The target is a UPF0033 domain-containing protein.

Target sequence: MKYNLNVKHLFCPMSVIRLSEMIKKIKINDTIEILTTDTGVLHDISAWCKVHGHQVILVNQKTNEIIIFVEKTG

Starting nanobody (VHH), numbered sequentially along the chain: DVQLQESGGGSVQAGGSLTLSCTASGLDVEYNNLGWYRQAPGKERELIATITSRGRTYYKDSVQGRFIITRDNTGDNTKSTVTLQMNRLKPEDTAVYYCNTINVLIVTRTWGQGTRVTVSS

The predicted pose of the binder on its target:
């Protein structure tokens, strides 16, 4: 199942908090497409995913946005 | 230092196949995603496919079902090979194809030199 999380204009704790809340509601192997404009958010999401055993499967950096796909893996 | 070496580009008629290969060294294999981007004349570089260290793949919709990305992490924790099998090629697939890696933890990206693929009708 693929879910969407728009965290544009959020700073570091809120973006990760939103991701952590969604991770609790989805199943293993479900994916979340995360939309942000900030590379600091990308770093925080990647670090959080590493600590919690989830995978960052895609980072697509465009001119005005960053798209991050995360898969729940445990 | 991450090093990428690409091979396998060339010319082919529509409907044909090509296989691109990229050897990568200097990685942290656990955190480096590998992938392929392409850039057609007058266009921005676009993501085609990625693959994680554990084999999870992503494909751009327009190549889904035609392109196959694979990865071999043989050797030590610093080296990997990524391959893109391109089938049922179309003239719109004509582009320079770039091997790419990103360390997703430290957000550091490295590009290959590019290999040209030409698909004639």

Every structure and every effect on binding described here is a computed prediction, not a measurement.

## Round 1: E30D/V107A

In the starting nanobody, Glu30 in CDR1 has no consistent partner, while Val107 in CDR3 rests against the target's Leu42 and His43. E30D/V107A is predicted to boost binding and becomes the working design.

Asp30 forms a salt bridge with target Lys50. Ala107 only grazes the surface, and the binder's Leu105 now reaches target His43. The new charge pair is a plausible source of the gain, though neither edit is tested alone.

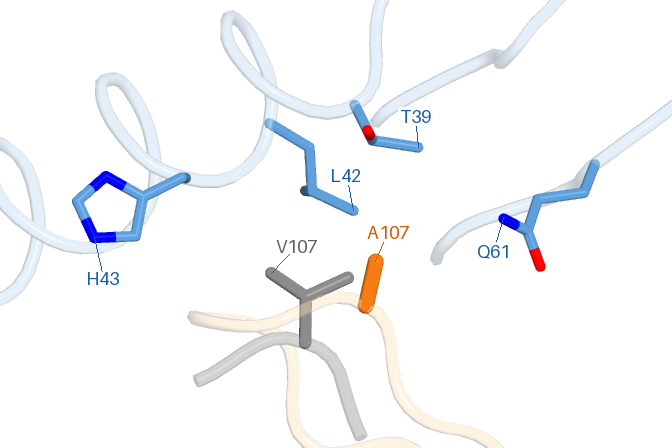
V107A beside target Thr39, Leu42, His43 and Gln61, with the old side chain in gray, the new one in orange and target residues in blue. Each close-up shows one of several predicted models, with close polar atoms joined by dashes; a bond that most other predictions lack is treated as absent in the text.

## Round 2: Y31R/Y58F

Tyr31 in CDR1 lies against target Lys50, and Tyr58 in CDR2 against target Leu58. With Y31R/Y58F, predicted affinity decreases sharply, and the edits are dropped.

The nanobody can no longer be placed reliably. An arginine beside Lys50 could cause charge repulsion, but losing the Tyr58 hydroxyl may also contribute.

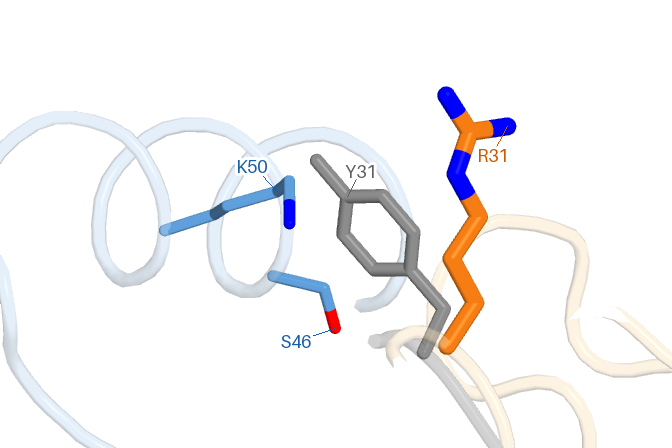
Y31R with target Ser46 and Lys50.

## Round 3: V104T/R109F

Both edits fall in CDR3. Val104 touches target Val56 and Val59 while its backbone hydrogen-bonds to target Ser46, and Arg109 hydrogen-bonds to the Val59 backbone. The calculation strongly disfavors the pair.

No dependable binding mode emerges. Threonine would bring a hydroxyl to a hydrophobic patch, and phenylalanine cannot supply arginine's hydrogen bond, so either could be responsible.

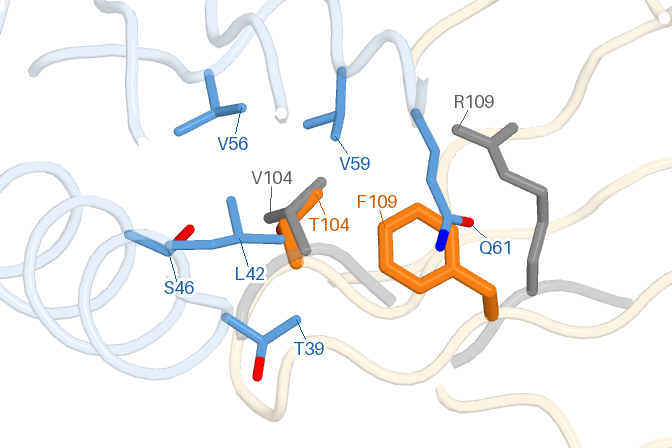
V104T/R109F among target Ser46, Val56, Val59 and Gln61.

## Round 4: V104I

V104I adds one carbon to the side chain that meets target Val56 and Val59. Predicted affinity increases, and the edit joins the working design.

Ile104 keeps the backbone hydrogen bond to target Ser46 and now nestles against Ser46 and Val56. The neighboring Leu105 gains a backbone-to-backbone hydrogen bond with target His43. The larger hydrophobic group probably fills the space between the target's helix and strand more completely.

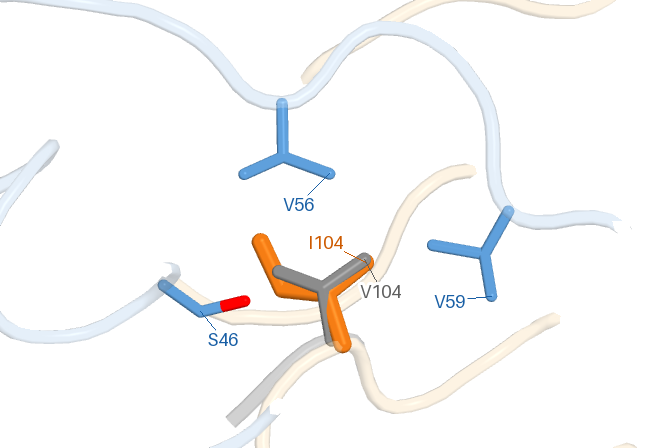
V104I with target Ser46, Val56 and Val59.

## Round 5: Y31K/L105Q

This round replaces Tyr31, which contacts target Lys50, and Leu105, which covers His43, Ser46 and Ala47 on the target's helix. The pair is predicted to diminish binding greatly and is discarded.

The modelled complex is too uncertain to read contacts from. Lysine would put like charges together, and glutamine would make a nonpolar contact polar; both are plausible costs.

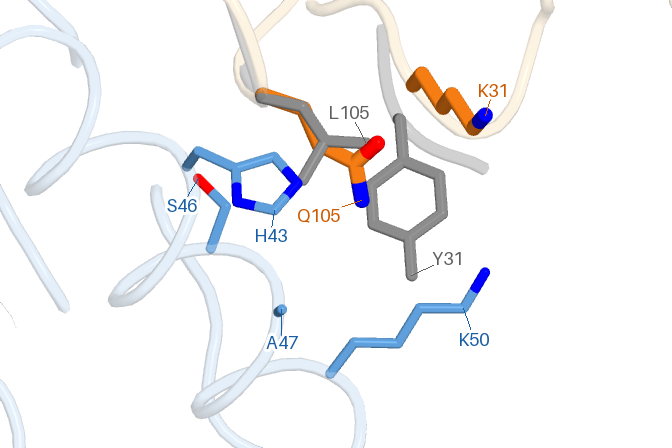
Y31K/L105Q near target His43, Ser46, Ala47 and Lys50.

## Round 6: R56P/L105F

Arg56 in CDR2 leans on target Ile57 and forms a salt bridge with target Glu71, while Leu105 sits on the target's helix. R56P/L105F is heavily disfavored by the calculation.

The binder finds no convincing position. Proline removes the charge and constrains the backbone, and phenylalanine may be too bulky for leucine's place, but their effects cannot be separated.

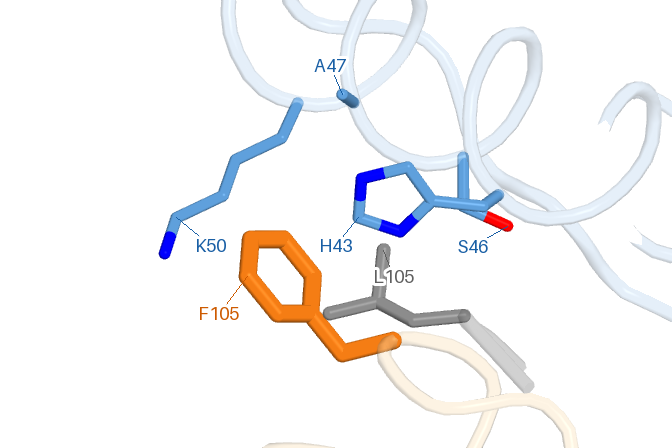
L105F with target His43, Ser46, Ala47 and Lys50.

## Round 7: R54Y

Arg54 in CDR2 hydrogen-bonds to the backbone of target Gly53 and lies against target Gln55. Predicted affinity decreases with R54Y, so arginine stays.

Tyr54 still touches Gln55 but hydrogen-bonds to target Lys50 instead, and the binder's Leu105 loses its backbone bond to target His43. The new hydrogen bond apparently does not repay what is given up.

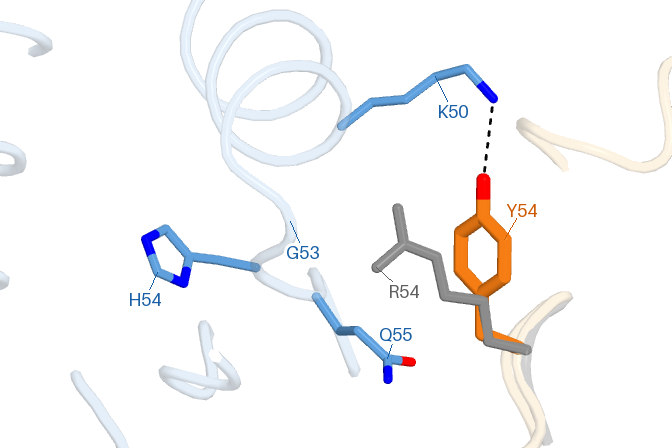
R54Y with target Lys50, Gly53, His54 and Gln55.

## Round 8: Y31F/L105A

Y31F removes the hydroxyl from the ring on target Lys50, and L105A trims the side chain spanning target His43, Ser46 and Ala47. Together they are predicted to diminish binding severely.

Phe31 holds the Lys50 contact, whereas Ala105 only skims the helix and the binder's Ile104 no longer presses on Ser46. Lost packing along the helix is the likelier cause.

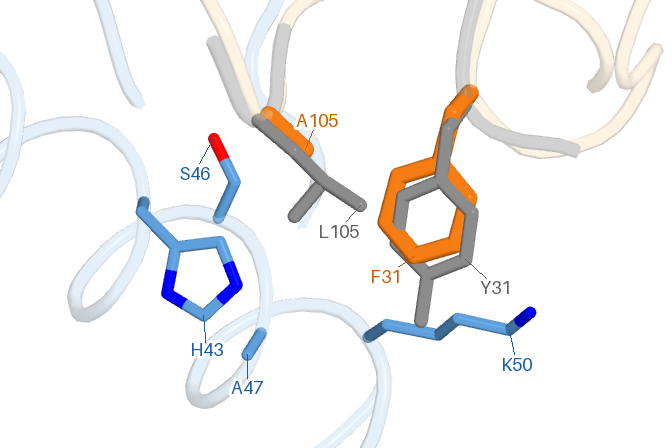
Y31F/L105A beside target His43, Ser46, Ala47 and Lys50.

## Round 9: Y31F/I104V

Y31F, facing target Lys50, now comes with a return to valine at Ile104, which touches target Ser46 and Val56. Predicted affinity is essentially unchanged, and the working design stands.

Phe31 again meets Lys50. Val104 contacts target Val56 and Val59, and the backbone bond from Leu105 to target His43 disappears. The tyrosine hydroxyl seems dispensable, which points to L105A as the main liability in round 8.

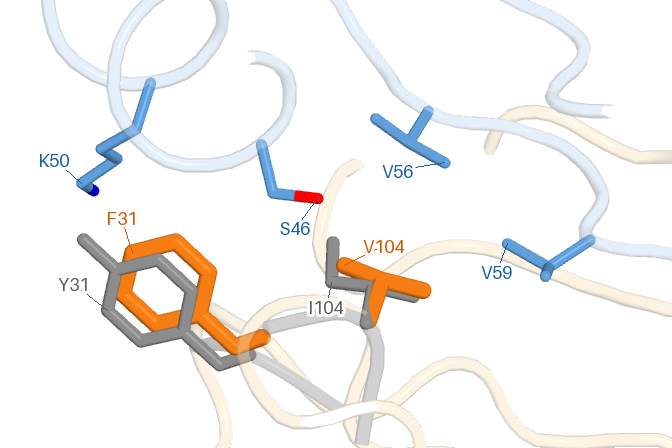
Y31F/I104V with target Ser46, Lys50, Val56 and Val59.

## Round 10: R109I

R109I puts a branched hydrophobic residue in place of the CDR3 arginine that bonds to the backbone of target Val59. The calculation disfavors it by a wide margin.

Ile109 settles against target Gln61 and the nanobody shifts. Some new contacts form, but the binder's Asp30 loses its salt bridge, Asn33 its bond to the target's Val56 backbone, and framework Leu47 its contact with target Leu58. Arg109 appears to help hold the whole interface in register.

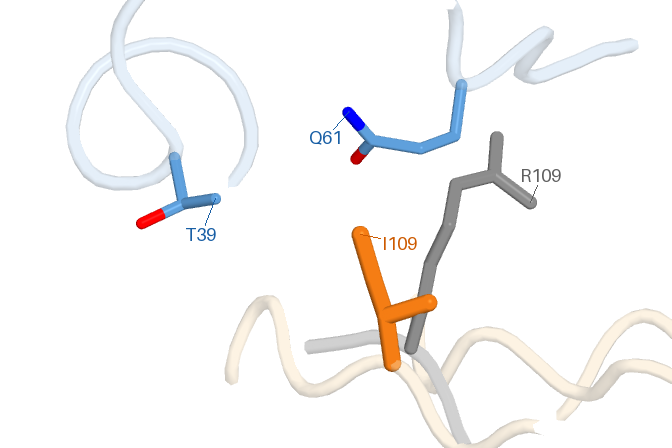
R109I near target Thr39 and Gln61, with the old binder overlaid on the new pose.

## Round 11: I104A

Ile104, lodged between target Ser46 and Val56, is cut back to a methyl group. Predicted affinity decreases steeply, and isoleucine is retained.

There is no trustworthy pose to inspect. Because the edit comes alone, it suggests that side-chain bulk matters here: alanine could still offer the same backbone hydrogen bond, but would leave a gap.

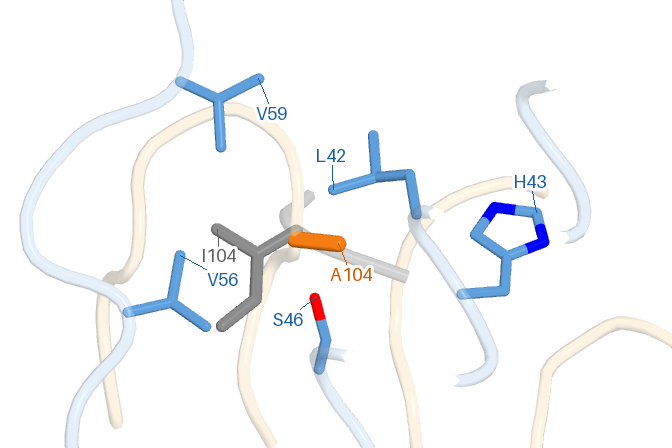
I104A among target Leu42, His43, Ser46, Val56 and Val59.

## Round 12: I104K

The same isoleucine, against target Ser46 and Val56, now becomes a long, charged lysine. This edit is predicted to diminish binding, though less than alanine does.

Lys104 keeps the backbone bond to Ser46, touches target Val56 and Val59, and hydrogen-bonds to the Val56 backbone. However, the binder's Leu105 loses its bond to target His43 and its contact with Ser46. Lysine's carbon chain probably replaces isoleucine's packing only in part.

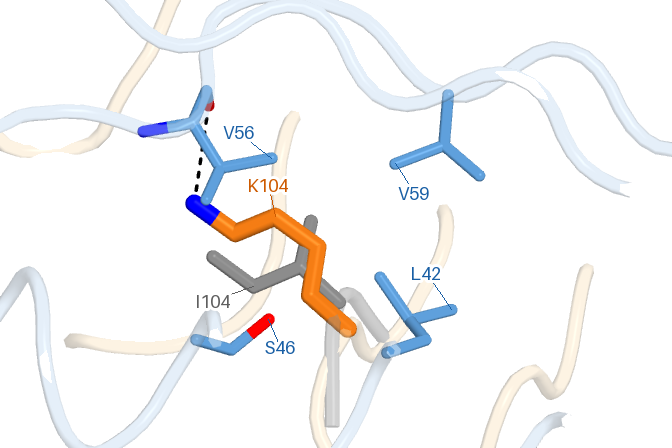
I104K with target Leu42, Ser46, Val56 and Val59.

## Round 13: I106T

Ile106 in CDR3 only brushes target Leu42. I106T is favored by the calculation and is carried forward.

Thr106 makes only glancing contact with target Thr39 and Leu42, and the backbone bond between Leu105 and target His43 is lost, so that bond is evidently not essential. The contacts do not explain the gain; a small polar residue may simply suit this peripheral position.

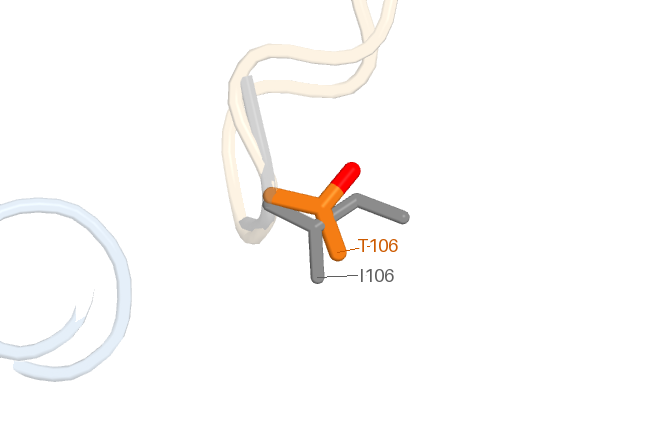
I106T, with no target residue near enough to be drawn.

## Round 14: I102V

I102V removes one carbon from a CDR3 residue resting on target Val59. The calculation is indifferent to the change, and Ile102 remains.

Val102 hardly reaches Val59, but the binder's Ile104 picks up that contact and its Asn33 gains a hydrogen bond to the target's Ile57 backbone. These adjustments may offset the loss.

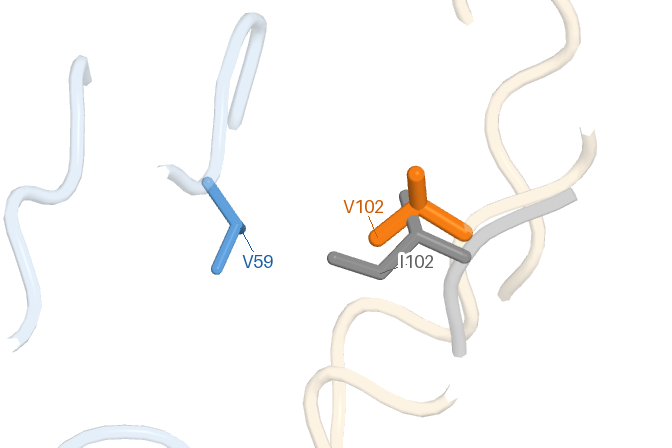
I102V beside target Val59.

## Round 15: V29R/D30E/R54G/T108G

Val29 in CDR1 and Thr108 in CDR3 have no lasting target contacts. Asp30 pairs with target Lys50, and Arg54 engages target Gly53 and Gln55. The four edits together bring a large decrease in predicted affinity, and none is kept.

Glu30 preserves the salt bridge, while Arg29 and Gly108 stay unengaged. Gly54 scarcely meets Gln55, which the binder's Arg56 now touches. These modest changes hardly account for the drop, although two new glycines might loosen the loops.

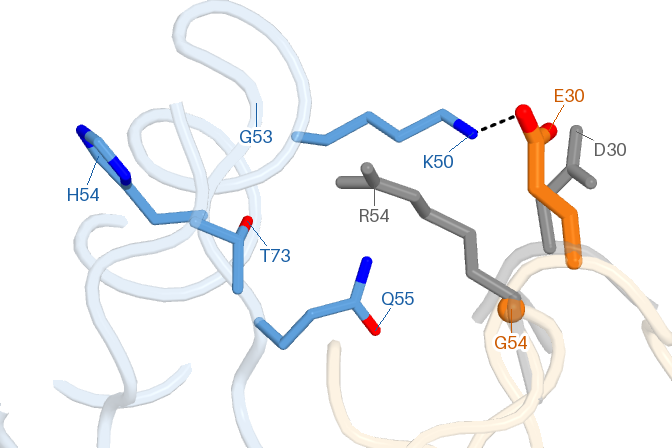
D30E/R54G with target Lys50, Gly53, His54, Gln55 and Thr73.

## Round 16: I102Y

I102Y places a large aromatic ring where isoleucine meets target Val59. It is strongly disfavored by the calculation.

Tyr102 still contacts Val59, and new packing appears elsewhere. Yet the binder's Asp30 loses its salt bridge, Thr52 leaves target Ile57, and Ile104 stops packing against target Ser46. Since valine is tolerated here, the ring is probably too large and disturbs the surrounding fit.

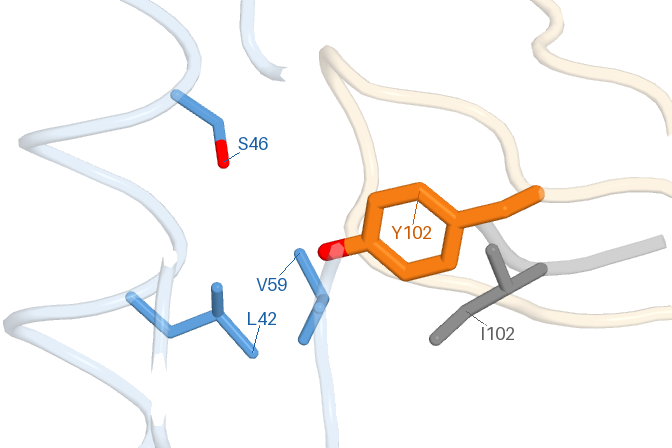
I102Y with target Leu42, Ser46 and Val59.

## Round 17: D30L/Y31M/L105A/R109N

Asp30 and Tyr31 both engage target Lys50, Leu105 lies on the target's helix, and Arg109 bonds to the backbone of target Val59. Replacing all four is predicted to diminish binding drastically, so the working design is unchanged.

No reliable complex results. The edits remove a charge pair, an aromatic ring, hydrophobic bulk and a long hydrogen-bond donor at once. Rounds 8 and 10 make positions 105 and 109 reasonable suspects.

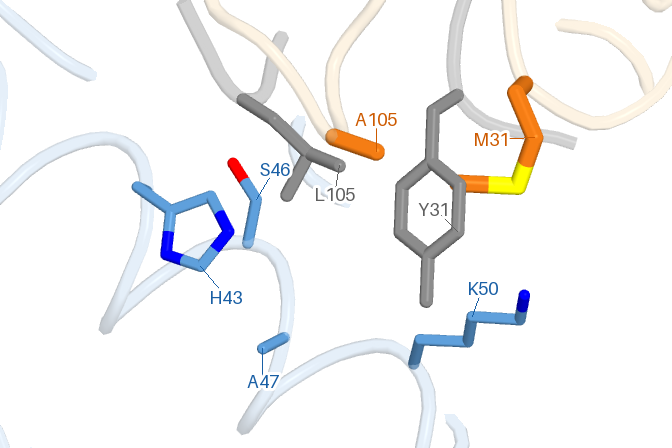
Y31M/L105A near target His43, Ser46, Ala47 and Lys50.

## Round 18: Y31W/T52S/S53D/R54G

Tyr31 touches target Lys50. In CDR2, Thr52 hydrogen-bonds to target Gln55 and contacts target Ile57, Ser53 has no regular partner, and Arg54 meets target Gly53 and Gln55. Predicted affinity increases with this set, which enters the working design.

Trp31 spreads across target Ser46, Ala47 and Lys50. Asp53 takes over the Lys50 salt bridge from Asp30, which now bonds to that lysine through its backbone. Ser52 and the Gly54 backbone both hydrogen-bond to Gln55. The binder's Arg56 trades its Ile57 contact for Gln55 and bonds to target Asn29, while Leu105 gives up Ser46.

The broader ring and relocated charge plausibly help, but no edit is isolated. R54G also appears in the disfavored round 15, a reminder that a group's outcome says little about any one member.

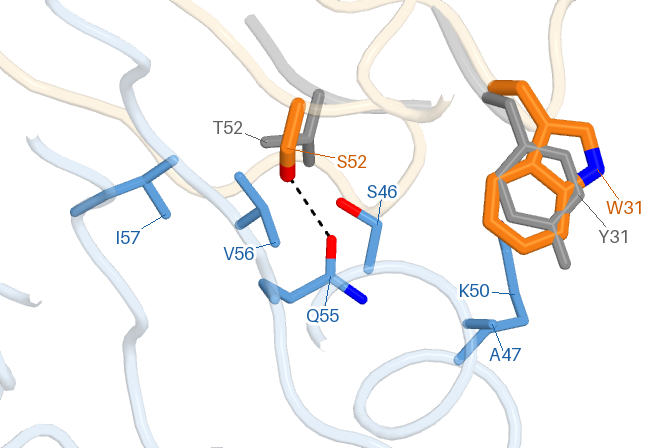
Y31W/T52S with target Ser46, Ala47, Lys50, Gln55 and Ile57.

## The final design

The best design overall is that of round 18, predicted to bind far better than the start, with a confidently modelled interface. It carries E30D/Y31W/T52S/S53D/R54G/V104I/I106T/V107A.

Final sequence: DVQLQESGGGSVQAGGSLTLSCTASGLDVDWNNLGWYRQAPGKERELIATISDGGRTYYKDSVQGRFIITRDNTGDNTKSTVTLQMNRLKPEDTAVYYCNTINILTATRTWGQGTRVTVSS

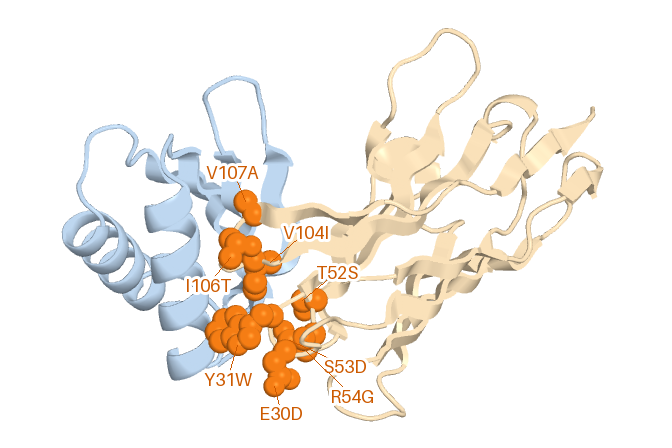
The whole final complex, with the target in pale blue, the binder in pale orange and side chains that differ from the start as orange spheres.

## What this target wants

Along the target's helix and adjoining strand, the predictions favor well-fitted aliphatic residues in CDR3: isoleucine at 104 between target Ser46 and Val56, leucine at 105 on target His43, and isoleucine or valine at 102 by target Val59. They also favor keeping Arg109, which in the final design hydrogen-bonds to target Gln61 and the Val59 backbone. Binder positions 106 and 107 can be small.

Around target Lys50, the preference is for an aromatic residue at binder position 31, tryptophan in the best design, with an acidic partner nearby at 30 or 53. CDR2 completes the modelled interface, with Ser52 and Gly54 bonding to target Gln55, Arg56 pairing with target Glu71, and Tyr58 covering target Ile57, Leu58 and Phe69.

The predictions argue against alanine or lysine at binder position 104, tyrosine at 54 or 102, and a hydrophobic replacement for Arg109. Less certainly, because these edits come only in combinations, they also disfavor a positive charge at 31, proline at 56 and replacing Leu105.